Student: What is the target, and where does the binder sit on it?

Tutor: It is a sterol-binding protein from Gammaproteobacteria, or possibly one domain of it. The binder, a nanobody, is modelled against two helical stretches and the strand between them, a surface that mixes hydrophobic, polar and acidic side chains.

Student: Here is the target sequence: MTTQELIDALIPAVDKFGGFPSSVKFKIGDASVIHVHNKEVVAEDKDASCTITMSLDTMKEIMAGETDAMSAVMEGDVEVEGDTSVAVSVQGLF

And here is the starting nanobody: QVQLQESGGGLVQPGGSLRLSCAASGFTVGEHDMYWVRQAPEKGLEWVSTILGGSGDTYYKDSVKGRFTVSRDNAKNTLYLQMNSLKPEDAAQYYCAALIKEGKPFKAYRGQGTQVTVSS

Predicted starting complex, target first:
Amino acid sequence: MTTQELIDALIPAVDKFGGFPSSVKFKIGDASVIHVHNKEVVAEDKDASCTITMSLDTMKEIMAGETDAMSAVMEGDVEVEGDTSVAVSVQGLF
Amino acid sequence: QVQLQESGGGLVQPGGSLRLSCAASGFTVGEHDMYWVRQAPEKGLEWVSTILGGSGDTYYKDSVKGRFTVSRDNAKNTLYLQMNSLKPEDAAQYYCAALIKEGKPFKAYRGQGTQVTVSS
Repeated sequence: MTTQELIDALIPAVDKFGGFPSSVKFKIGDASVIHVHNKEVVAEDKDASCTITMSLDTMKEIMAGETDAMSAVMEGDVEVEGDTSVAVSVQGLF
Repeated sequence: QVQLQESGGGLVQPGGSLRLSCAASGFTVGEHDMYWVRQAPEKGLEWVSTILGGSGDTYYKDSVKGRFTVSRDNAKNTLYLQMNSLKPEDAAQYYCAALIKEGKPFKAYRGQGTQVTVSS
């Protein structure tokens, strides 16, 4: 999946969730960096309250419902930096 | 050194109740985000509940909302999960977990788990 394909998948999910008042940055695979603040989803590597790092395969598994984000954190497949309360909100996104 | 020890699992009939406990050492429960996760046979790990460090705000998987309550006793350094109206689909090994800052990224710890069995 390209960065734009990831953004296109995230936009409806973020909108349904109601947005992120605190910003979150997703670092997915080697190349995709996606910043989310409120309902704005952009391919920008800028500061965020919480940074969440995972492989593309892990992101695909979460989007497919084969695992959940917090379980992936507990297994070491997802890494969290910064404000972990924002990471709990990400659990509600998918 | 961080240690987590779950207890309180057992056999219960559908509609019954159990209270799980998680005794923690090596860190302060009230200062860290604490989690309950579970694993049923032939299934992956599934998030159940979170209680945030500091604020104590709680979050639940939709399927357990209204039936499960996460809480903590900071004086005993212990996390709890009150499980009411238990269903067969709740049967699983239940683990408590903590997300602890020991560098970047945060490091996750979990215990050995406690078994919950729901059968008629």

How are the edits judged?

Tutor: All structures and binding changes are computed rather than measured, with each outcome reflecting how a structure prediction model scores the variant's interface. Each step is compared with the parent sequence, meaning the best design so far. Numbering runs sequentially along each chain, without an antibody scheme.

Student: The first step makes Y35Q in the binder's CDR1 and L99T in its CDR3. Y35 rests against target M70 and M74, and L99 against target V73 and T84. What happens?

Tutor: The pair is predicted to be strongly deleterious, and the nanobody can no longer be placed reliably. Two smaller polar side chains may cover this largely hydrophobic patch poorly, though their effects cannot be separated.

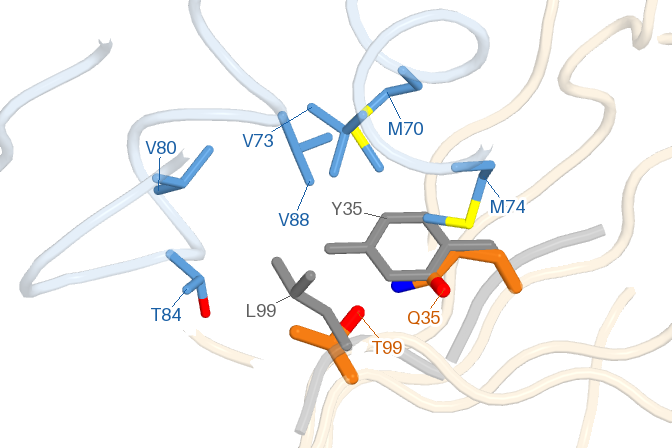
Binder edits Y35Q and L99T, with old side chains in gray and new ones in orange, near target M70, V73, M74 and T84 in blue. In every panel, a dashed line is a polar contact in that particular model; some don't hold up in repeat predictions, and the text doesn't count them.

Student: What about D33K with Y35N? In CDR1, D33 hydrogen-bonds to target T84, while Y35 covers the two target methionines.

Tutor: This variant is far inferior by the score, again without a dependable binding position. Reversing the charge at 33 could disrupt the hydrogen bond, but Y35N may also contribute.

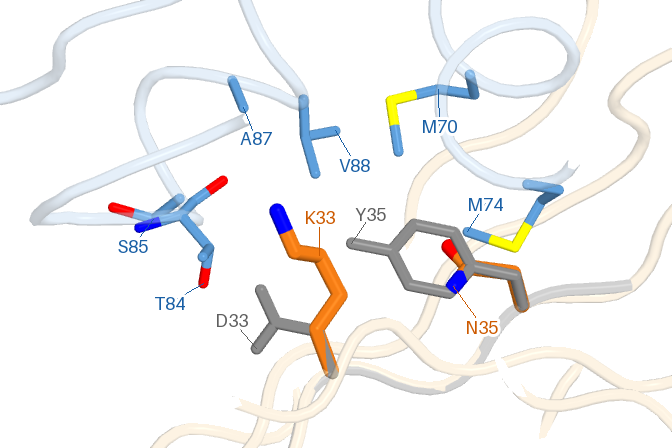
D33K and Y35N, laid onto the earlier design's pose, near target M70, M74 and T84.

Student: Next come G54H and F106Y. G54 in CDR2 has no stable target contact. F106 in CDR3 pairs its backbone with that of target V80 and lies against E81 and T84.

Tutor: Together they are expected to enhance affinity, and both enter the parent sequence. Y106 keeps those contacts and adds a hydrogen bond to the backbone of target G82, while binder L99 leaves target T84. H54 makes no lasting contact, so the new hydroxyl is the likelier explanation, though neither edit is tested alone.

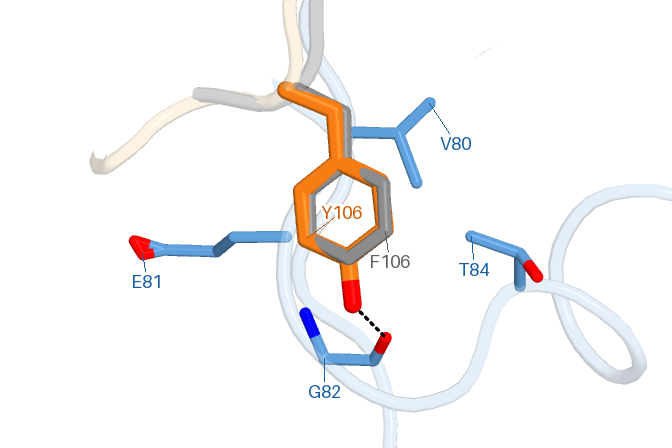
F106Y beside target V80, E81, G82 and T84.

Student: How do L99G and P105H fare? In CDR3, L99 now touches target V73, and P105 meets target E79.

Tutor: They are computed to be highly unfavorable, leaving no trustworthy model of the complex. Introducing glycine and removing proline could both loosen the loop, and leucine's hydrophobic surface is lost too.

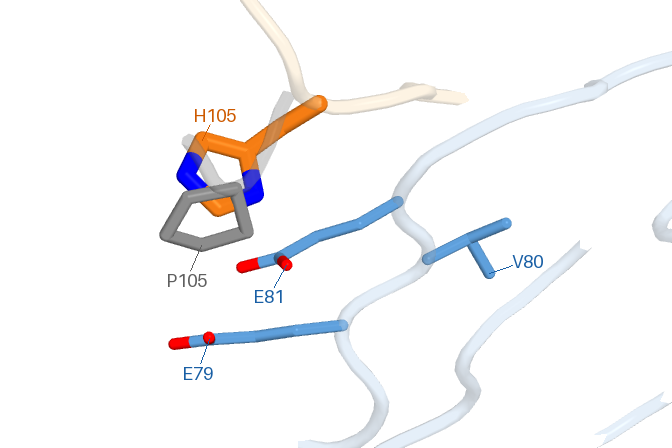
P105H beside target E79, V80 and E81.

Student: And Y35M with Y59I? Y35 contacts target M70 and M74, and Y59 in CDR2 leans on target V88.

Tutor: That combination is predicted to be neutral, so the parent sequence stays. M35 keeps only target M70, I59 still reaches target V88, and binder T50 picks up contact with that valine. Other hydrophobic side chains can apparently stand in for these rings.

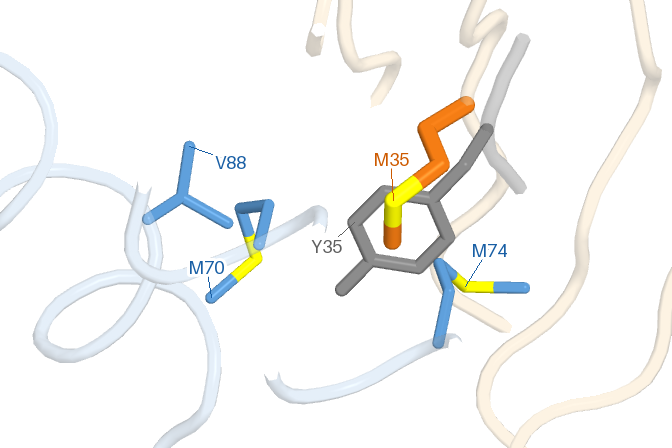
Y35M near target M70, M74 and V88.

Student: What does Y106M do? The tyrosine lies along target E81 and T84 and bonds to the backbones of V80 and G82.

Tutor: It is expected to hurt. M106 retains target V80 and T84 but loses E81 and G82. In the binder's framework, L45 also loses target E75, and W47 its backbone hydrogen bond to target S71. A flexible side chain with no hydroxyl seems a poor substitute for the ring.

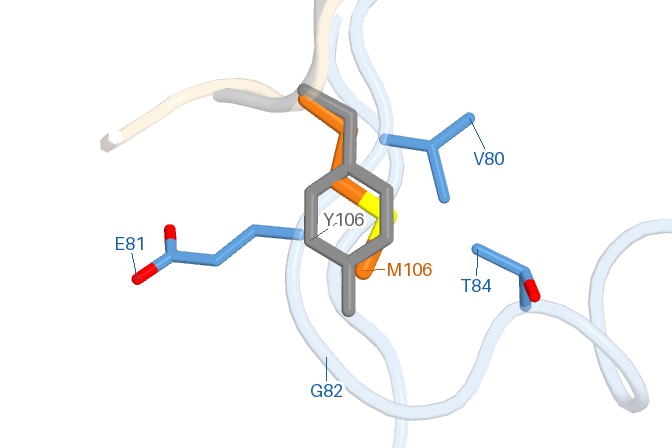
Y106M with target V80, E81, G82 and T84.

Student: Then Y59L and P105H, where the old residues touch target V88 and E79, respectively?

Tutor: The result is inferior by the score. L59 still meets target V88, and H105 hydrogen-bonds to target E79 and E81, but binder L45 no longer nestles against target S71. Hydrogen bonds to glutamates compete with water and may not repay the loss of proline's rigidity, although Y59L could share the cost.

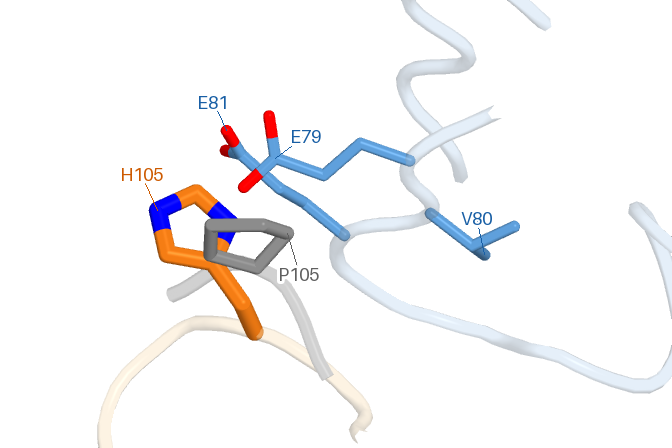
P105H near target E79, V80 and E81.

Student: Suppose the only edit is Y59W, at that same contact with target V88.

Tutor: Predicted affinity is about unchanged, and the edit is not kept. W59 reaches target S89 as well as V88. There seems to be room for a larger ring, but little reward for it.

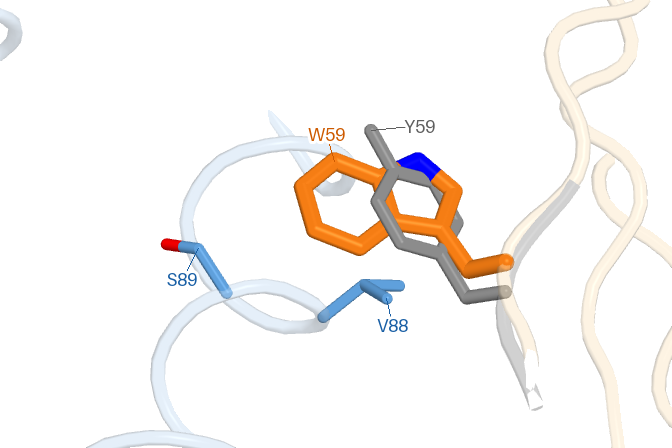
Y59W beside target V88 and S89.

Student: What about Y35V and A97V? Y35 touches target M70 and M74, and A97 in CDR3 also touches M74.

Tutor: These are expected to reduce affinity sharply, and no convincing bound arrangement emerges. A branched valine might crowd the space alanine occupies, or suit position 35 poorly. This pair cannot tell us which.

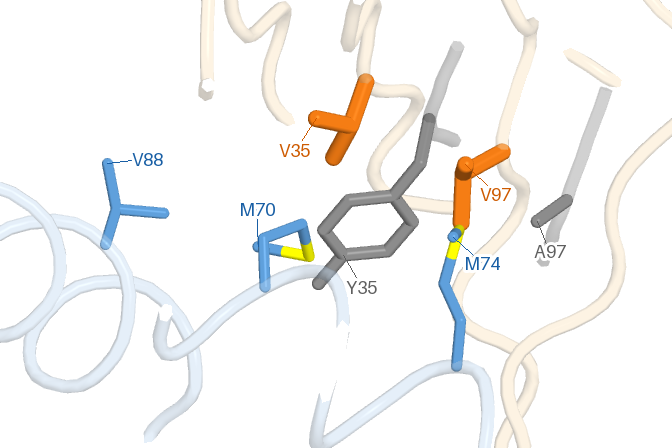
Y35V and A97V near target M70, M74 and V88.

Student: The next step combines L52R and L99F. L52 in CDR2 sits against target S85, and L99 against target V73.

Tutor: It is computed to be unfavorable. R52 adds a salt bridge to target D83 and a hydrogen bond to S85, while F99 spreads over target V73, V80 and T84. However, binder Y35 shifts from the target methionines to T84 and V88, binder D33 comes near the like charge of target D83, and binder L45 loses its backbone bond to target S71. The rearrangement probably costs more than the new contacts return.

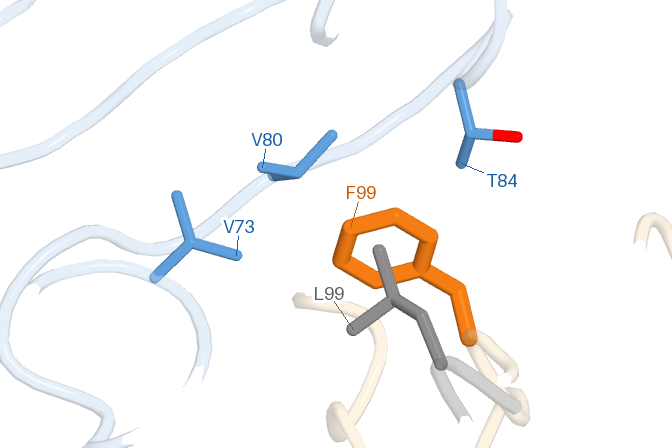
L99F among target V73, V80 and T84.

Student: And A108P? That CDR3 alanine rests on target M74.

Tutor: It is predicted to be beneficial and joins the parent sequence. P108 keeps the same contact, and binder K101 now touches and hydrogen-bonds to target T84. Proline restricts the backbone, so it may hold CDR3 in a shape suited to the site.

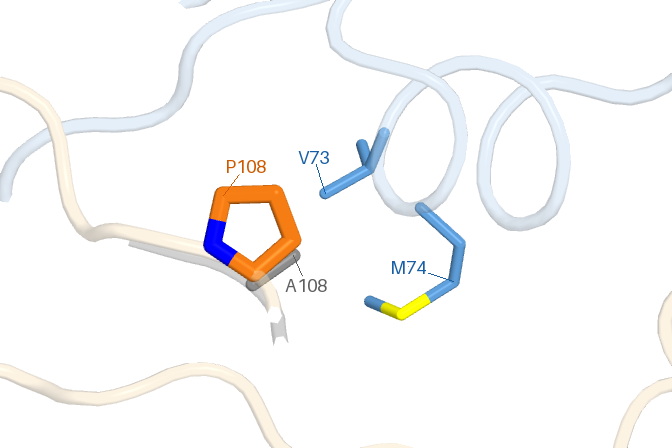
A108P beside target V73 and M74.

Student: What comes of K104Y, where the CDR3 lysine lies against target E81?

Tutor: The variant is about level by the score and is set aside. Y104 still touches target E81, while binder Y106 loses its backbone pairing with target V80. A positive charge at 104 appears dispensable, even next to a glutamate.

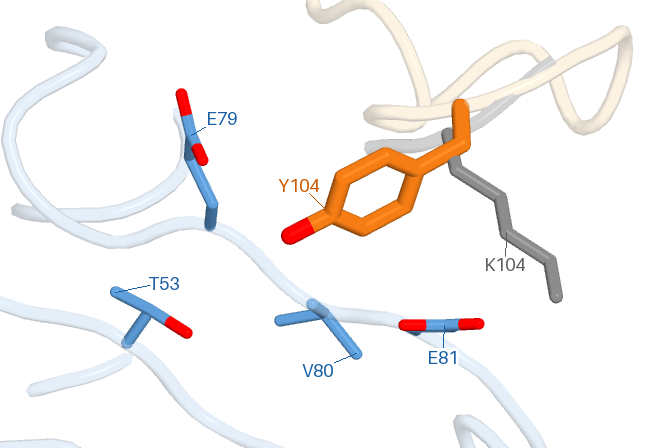
K104Y near target T53, E79, V80 and E81.

Student: How about Y59D, replacing the ring on target V88?

Tutor: It is expected to hurt badly. D59 only grazes the valine, and binder K101 loses target T84, although binder L99 gains target V80. A short, charged side chain probably cannot supply the hydrophobic cover that tyrosine, tryptophan or isoleucine offers.

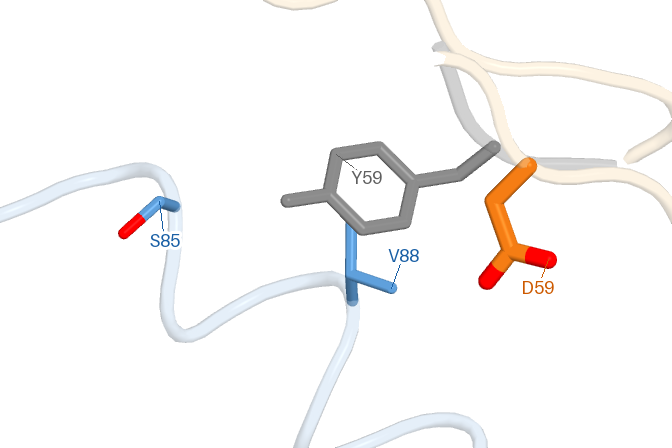
Y59D near target S85 and V88.

Student: And P105Y alone, at the contact with target E79?

Tutor: That edit is predicted to be deleterious. Y105 touches both target E79 and E81, but binder Y106 loses E81 and binder K101 loses target T84. As the histidine variants also suggest, proline may matter mainly by shaping the loop for its neighbors.

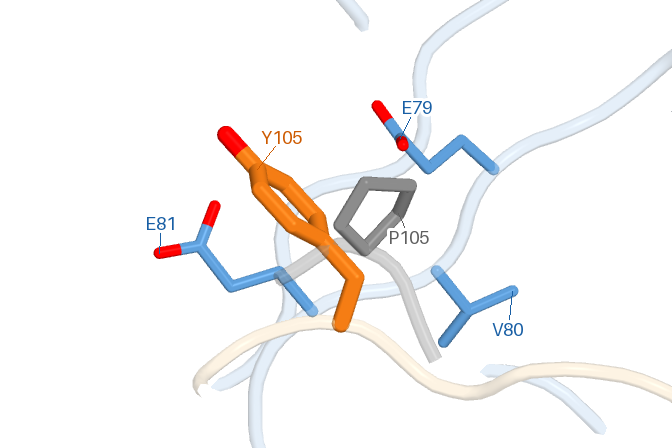
P105Y beside target E79, V80 and E81.

Student: What does D33S do? The aspartate hydrogen-bonds to target T84.

Tutor: It is expected to reduce affinity greatly. S33 still makes that bond, but binder K101 loses its hold on the same threonine. Perhaps aspartate's negative charge helps position the lysine, though the contacts do not fully explain so large an effect.

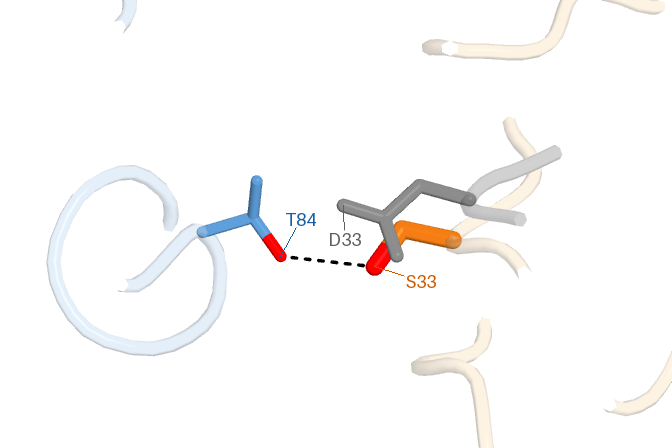
D33S beside target T84.

Student: Next is Y35S, changing the tyrosine that lies on target M70 and M74.

Tutor: This one is superior by the score and is carried into the parent sequence. S35 scarcely brushes the methionines, while binder W47 gains contact with target V88. A small residue may let that tryptophan settle closer. The earlier glutamine, asparagine and valine are larger than serine and each came with another edit, so those steps never established a need for tyrosine.

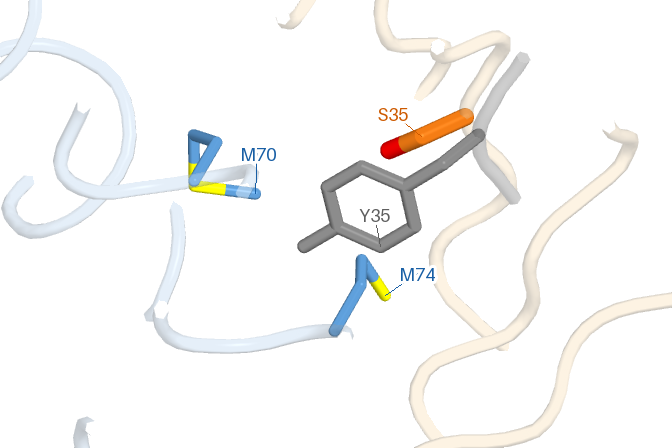
Y35S near target M70 and M74.

Student: What about Y106K? At this point the tyrosine touches target E81 and T84 and bonds to the G82 backbone.

Tutor: It is computed to be very unfavorable. K106 hydrogen-bonds to target V80, G82 and T84, and binder D33 presses against T84, but binder W47 loses target V88. Taken with the methionine variant, this suggests that the flat ring supplies a fit that hydrogen bonds cannot replace.

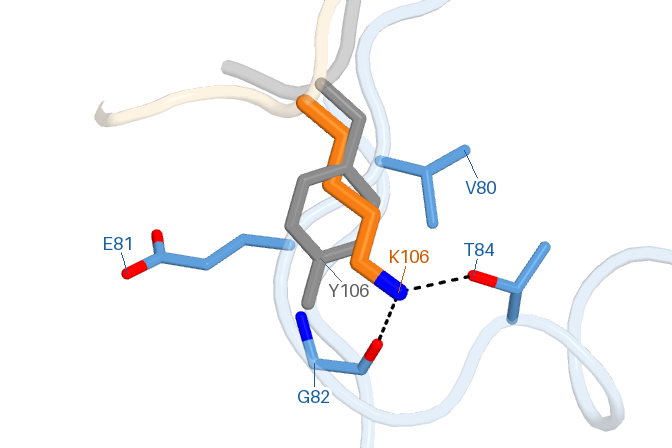
Y106K with target V80, E81, G82 and T84.

Student: And D57T, at a CDR2 position with no consistent target contact?

Tutor: It is predicted to be neutral and is not adopted. T57 also makes no persistent contact, which is probably why the swap matters so little.

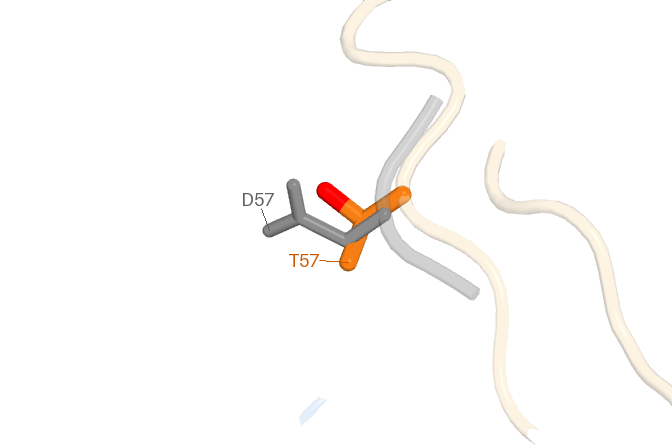
D57T, with no target residue close enough to be drawn.

Student: Which design comes out best overall?

Tutor: The one carrying Y35S, G54H, F106Y and A108P. It is far superior to the start by the score, and its interface is predicted with confidence.

Its sequence is: QVQLQESGGGLVQPGGSLRLSCAASGFTVGEHDMSWVRQAPEKGLEWVSTILGHSGDTYYKDSVKGRFTVSRDNAKNTLYLQMNSLKPEDAAQYYCAALIKEGKPYKPYRGQGTQVTVSS

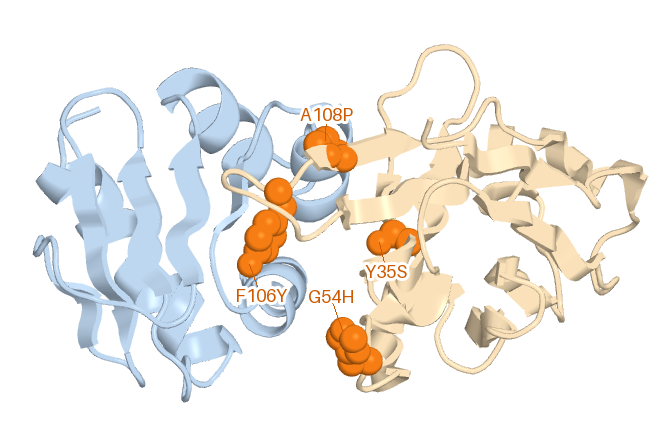
The whole final complex, with the target in pale blue, the binder in pale orange and side chains that differ from the start as orange spheres.

Student: So what does this target want from a binder?

Tutor: Along the target's strand, the predictions favor an aromatic ring at binder position 106, with tyrosine able to reach the target G82 backbone. They also favor prolines at 105 and 108, probably to shape CDR3. Opposite target T84 they prefer aspartate at 33, and over target V88 a sizable hydrophobic or aromatic residue at 59.

Near the target methionines, they favor a small serine at 35. Binder A97 and L99 are worth keeping against target M74 and V73, though both are only ever changed in paired edits. Framework residues L45, E46 and W47 all make modelled backbone hydrogen bonds to target S71, and W47 spans target M70, V88 and Q91, but no step tests them. Binder positions 57 and 104 look tolerant.

The predictions argue against aspartate at 59, serine at 33, flexible chains at 106 and replacing P105. They also caution against chasing extra contacts, since several variants gain them locally while losing others elsewhere and end up inferior by the score.